Designing an antibody against a DNA polymerase beta domain protein

How can an antibody cover a surface where aromatic and aliphatic side chains lie among acidic ones? It must bury the greasy patches while giving the charges partners to replace the water they lose. That is the problem posed by this largely helical site on a DNA polymerase beta domain protein region from Natranaerobiales.

The target sequence is: MEVKKICEILSDYFSKEEKVACVYLFGSTVNDDVKKNNDIDVAILFEENCSSFNRFDKRLEYASKLEDIFQKEVDVVNLESCDLYFIRQVMLNNILVLEKNRDRRVSFEVKQRKLFFDMKHLYDRYYDQMLKRLERGEEDG

The starting antibody Fv is: VH: QVQLVESGGGVVQPGRSLRLSCAASGFPIRAVNTHWVRQTPDRGLEWVAIIRGTNGDKFYADSVKGRFTISRDNYKNTLYLQMNSLRAEDTAVYFCARRDPSQPFSSHLDYWGQGTLVTVSS VL: DIQMTQSPSTLSASVGDRVTITCRASQSIRHHLAWYQQKPGKAPKLLIYKRSNLQTGVPSRFSGSGSGTEFTLTISGLQPDDFVTYYCLQYYSGYTFGQGTKVEIK

All structures here are predictions, and every effect on binding is a model's judgment of the interface, not a measurement. H: and L: mark the antibody's heavy and light chains, numbered sequentially along each, and target residues have no prefix. Each round mutates the best design so far, called the reference.

What happens with F to Y at position H:105, in CDR-H3? The mutation scores about level with the reference, which stays. The original ring lies against F26, F86, Q89 and V90. Tyrosine keeps these neighbors, touches G27 and hydrogen bonds to the Q89 backbone, so the hydroxyl appears to fit without adding a net benefit.

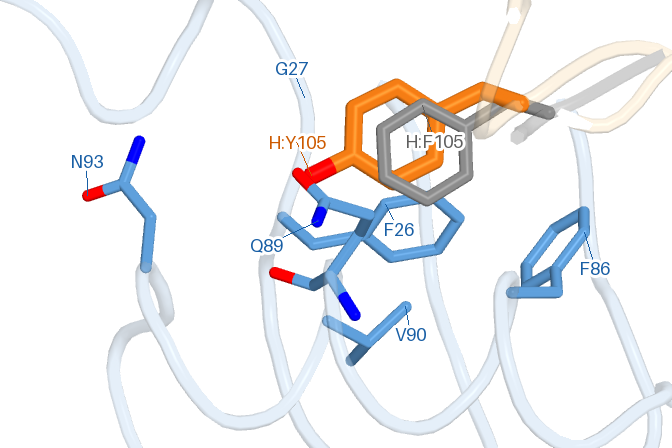
F to Y at position H:105 near F26, F86, Q89 and V90, with the old side chain gray, the new one orange and target residues blue. In every panel, a dashed line is a polar contact in that particular model; some don't hold up in repeat predictions, and the text doesn't count them.

How about A to H at position H:31 with N to F at position H:33, both in CDR-H1? The pair is computed to be strongly unfavorable. H:A31 nestles against L84, Y85 and M119, and the backbones of H:A31 and H:N33 bond to L84 and D83, respectively. The mutant has no reliably predicted placement. Bulky rings may crowd this close approach, though neither can be blamed individually.

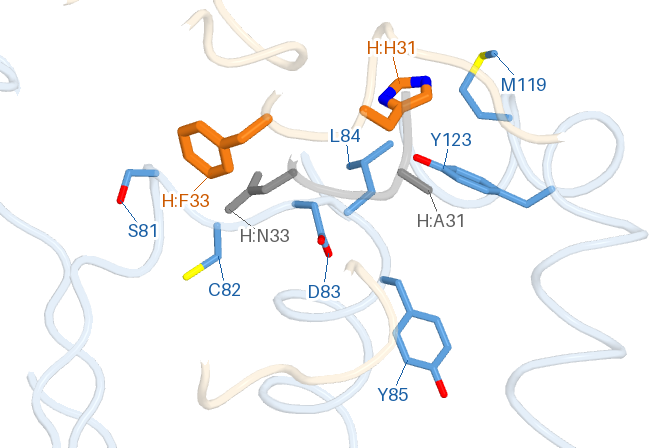
A to H at position H:31 and N to F at position H:33, with D83, L84, Y85 and M119.

What follows from N to K at position H:33 with H to N at position L:32, in CDR-L1? This design is far less likely to bind, by the model. H:N33 sits against D83 and L:H32 hydrogen bonds to D75, but after the mutations the model cannot settle on a complex. Lysine might seem to suit a nearby aspartate, yet it could be too long, or the shorter asparagine could fall short of D75.

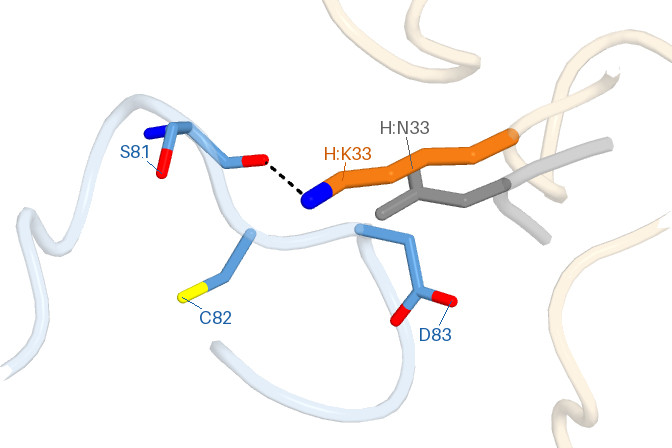
N to K at position H:33, with S81, C82 and D83.

And R to D at position H:99, in CDR-H3? It scores far below the reference. The arginine forms a salt bridge with D83 and leans on F86, whereas the aspartate version yields no trustworthy arrangement. Replacing an ion pair with neighboring negative charges is the likely cause.

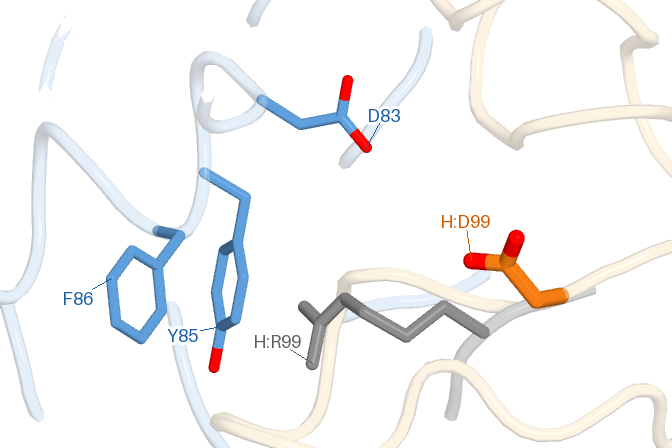
R to D at position H:99, with D83, Y85 and F86.

Where does P to V at position H:101 lead? The mutant is expected to be a much stronger binder and becomes the reference. Both residues rest on Y85, so the local contact does not explain the gain. Elsewhere, H:T54 leaves C82 and D83 for a hydrogen bond to Q112 and contact with L115. Removing proline's backbone constraint may let CDR-H3 settle differently while keeping a nonpolar group on the tyrosine.

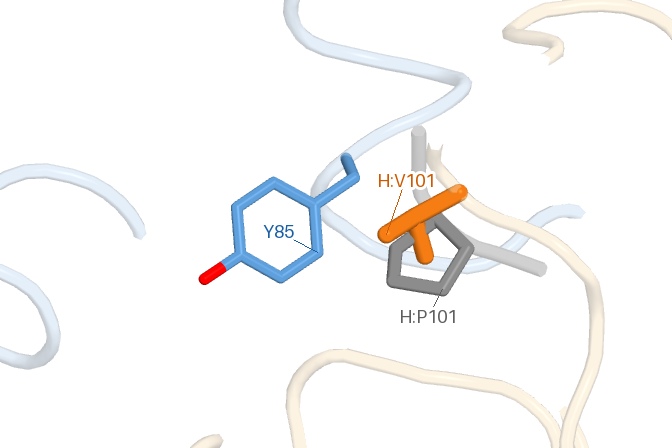
P to V at position H:101, beside Y85.

What does F to L at position H:105 do? It is computed to be highly unfavorable. Leucine retains F26 and F86 but loses G27, Q89 and V90. Although still hydrophobic, it seems too small to span the patch that a flat ring covers.

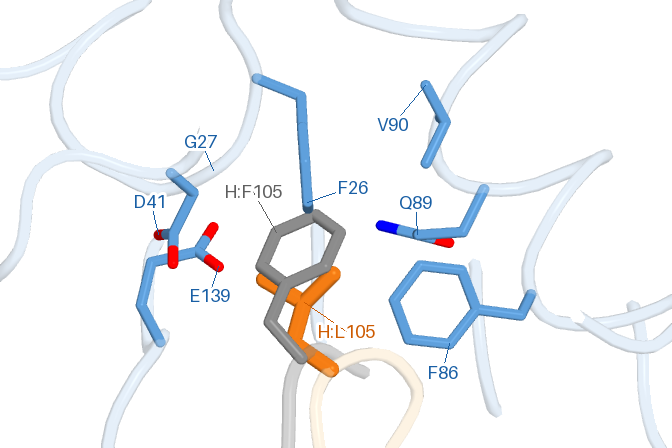
F to L at position H:105, with F26, G27, F86, Q89 and V90.

How does F to E at position H:27, in CDR-H1, fare? It scores below the reference. The phenylalanine only grazes Y123, and glutamate makes no lasting contact. However, H:V32 loses Y85, and H:T54 loses Q112 and L115. The ring may support the loop's shape, which would let a peripheral mutation disturb contacts elsewhere.

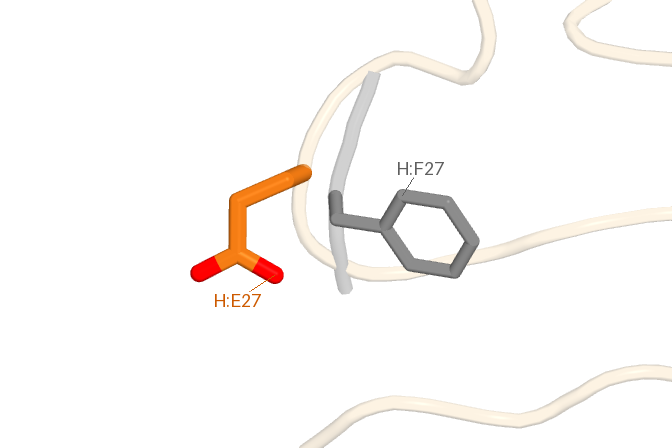
F to E at position H:27, with the old binder laid onto the new pose and no target residue near enough to draw.

What comes of P to W at position H:104, in CDR-H3? The model makes this design much less likely to bind. Proline touches Q89, while tryptophan also reaches F26, G27 and V90. Meanwhile H:A31 loses its packing on L84, and the hydrogen bonds from H:N33 to S81 and H:T54 to Q112 disappear. The extra local contact apparently comes at the expense of the wider fit.

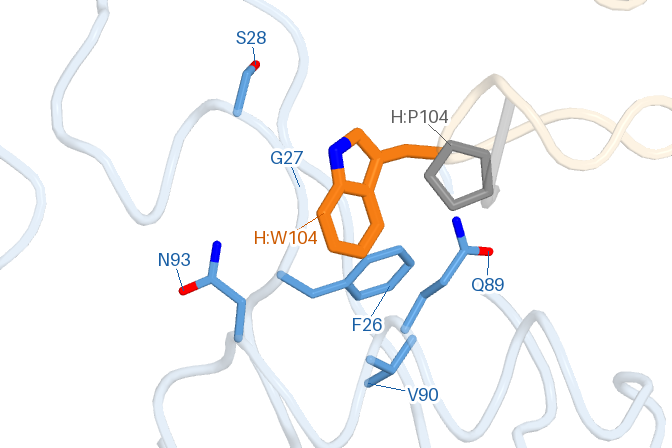
P to W at position H:104 near F26, G27, Q89 and V90, with the old binder laid onto the new pose.

And P to F at position H:104? This too scores far below the reference. The new ring adds F26 and G27 to the Q89 contact, but the antibody shifts and H:F105 loses Q89 and V90. Both aromatic replacements intrude on that neighbor's patch, suggesting that a compact, rigid proline suits this position better.

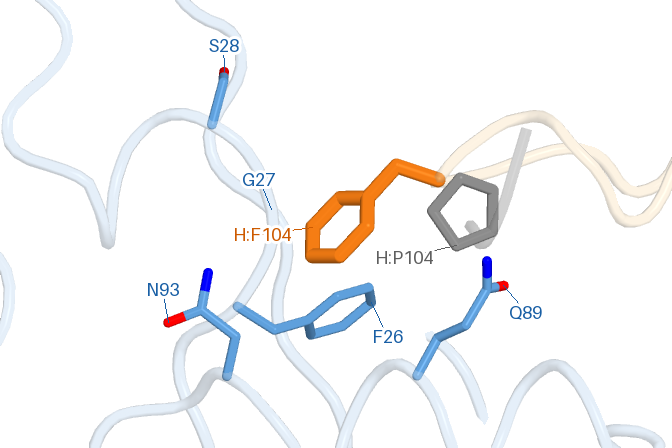
P to F at position H:104 near F26, G27 and Q89, with the old binder laid onto the new pose.

What about T to S at position H:54, in CDR-H2, with S to A at position L:93, in CDR-L3? The pair is computed to be favorable, and both mutations enter the reference. H:S54 gives up threonine's contacts with L84, Q112 and L115 for hydrogen bonds to the E80 and C82 backbones. L:A93 packs against F56 and L60, which serine only brushed. H:P28 also gains Y85, and H:R30 gains L84 and M119. A slimmer hydroxyl side chain plausibly suits exposed backbone, and a methyl suits a greasy helix face, but the credit cannot be divided.

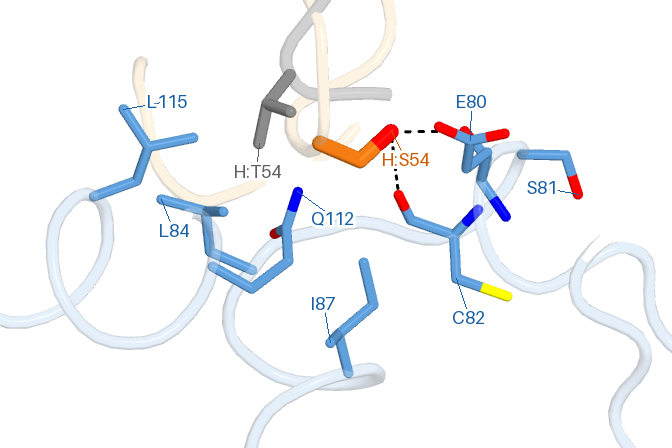
T to S at position H:54, with E80, C82, L84, Q112 and L115.

How do R to S at position H:30, in CDR-H1, and F to L at position H:105 work together? The result is expected to be a far weaker binder. Serine scarcely reaches L84 and M119, where the long arginine rested. Leucine keeps F26 and F86 but trades G27, Q89 and V90 for D41. Since leucine alone scored poorly earlier, the serine's share is unclear.

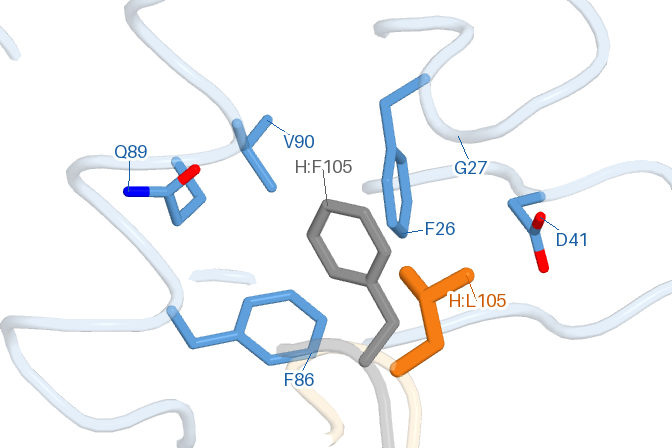
F to L at position H:105, with F26, D41, F86, Q89 and V90.

What does F to L at position H:105 do alone in this reference? It again scores far lower. Leucine now touches only F26 and the acidic D41, a poor partner for a hydrocarbon, and L:H31 loses its hydrogen bond to E73. A new salt bridge between L:K50 and D39 does not appear to compensate.

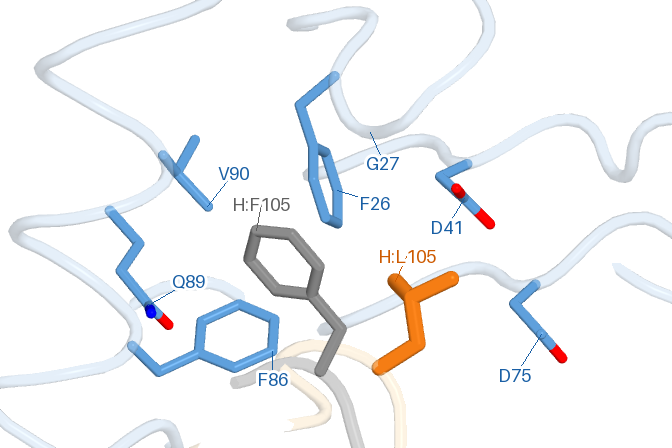
F to L at position H:105, with F26, D41, D75 and F86.

What if F to L at position H:105 comes with L to F at position H:109, also in CDR-H3? The combination is computed to be unfavorable, though less severely. H:L105 is again confined to F26 and D41, and framework residue H:Y75 loses L122. Neither residue at H:109 touches the target steadily, so any softening of the penalty is probably indirect.

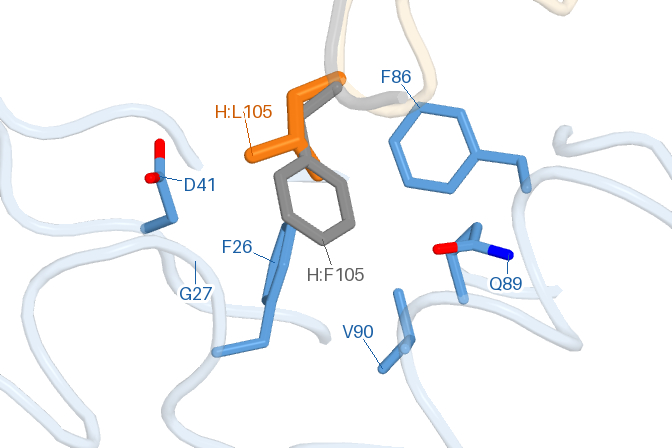
F to L at position H:105, with F26, G27, D41 and V90.

And R to E at position H:52, in CDR-H2, with F to L at position H:105? By the model, binding is far less likely. Glutamate touches S81 as arginine did, while leucine again retreats to F26 and D41. A negative charge may be unwelcome on this acidic stretch, but the leucine alone could account for the outcome.

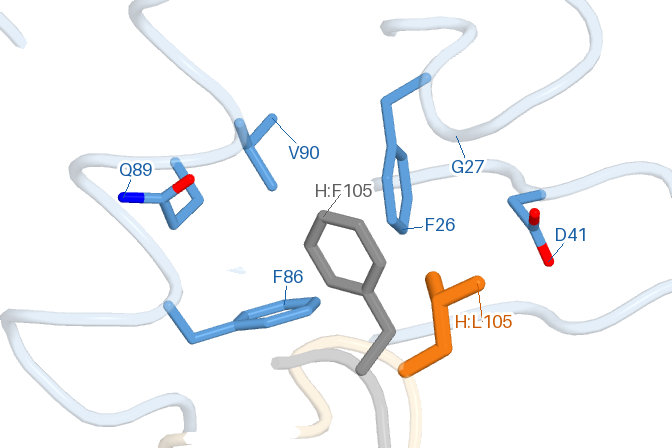
F to L at position H:105, with F26, D41, F86 and Q89.

The best design overall carries P to V at position H:101, T to S at position H:54 and S to A at position L:93. It scores far above the start, with a confidently predicted interface.

Its sequence is: VH: QVQLVESGGGVVQPGRSLRLSCAASGFPIRAVNTHWVRQTPDRGLEWVAIIRGSNGDKFYADSVKGRFTISRDNYKNTLYLQMNSLRAEDTAVYFCARRDVSQPFSSHLDYWGQGTLVTVSS VL: DIQMTQSPSTLSASVGDRVTITCRASQSIRHHLAWYQQKPGKAPKLLIYKRSNLQTGVPSRFSGSGSGTEFTLTISGLQPDDFVTYYCLQYYAGYTFGQGTKVEIK

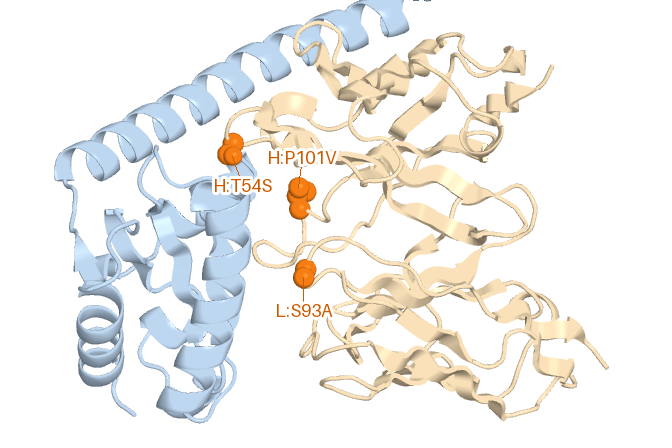
The final complex, with the target pale blue, the binder pale orange and the side chains that differ from the start as orange spheres.

So what does this target want? The predictions favor an aromatic ring, F or Y, at H:105 over F26, F86, Q89 and V90, with proline beside it at H:104. They favor arginine at H:99 opposite D83, valine at H:101 on Y85, and the ring at H:27. Serine at H:54 against the target's backbone and alanine at L:93 against F56 and L60 are supported as a pair. On less direct evidence, compact residues belong at H:31 and H:33, and histidine at L:32 facing D75. The predictions argue against acids at H:27 or H:99, large rings at H:104 and leucine at H:105.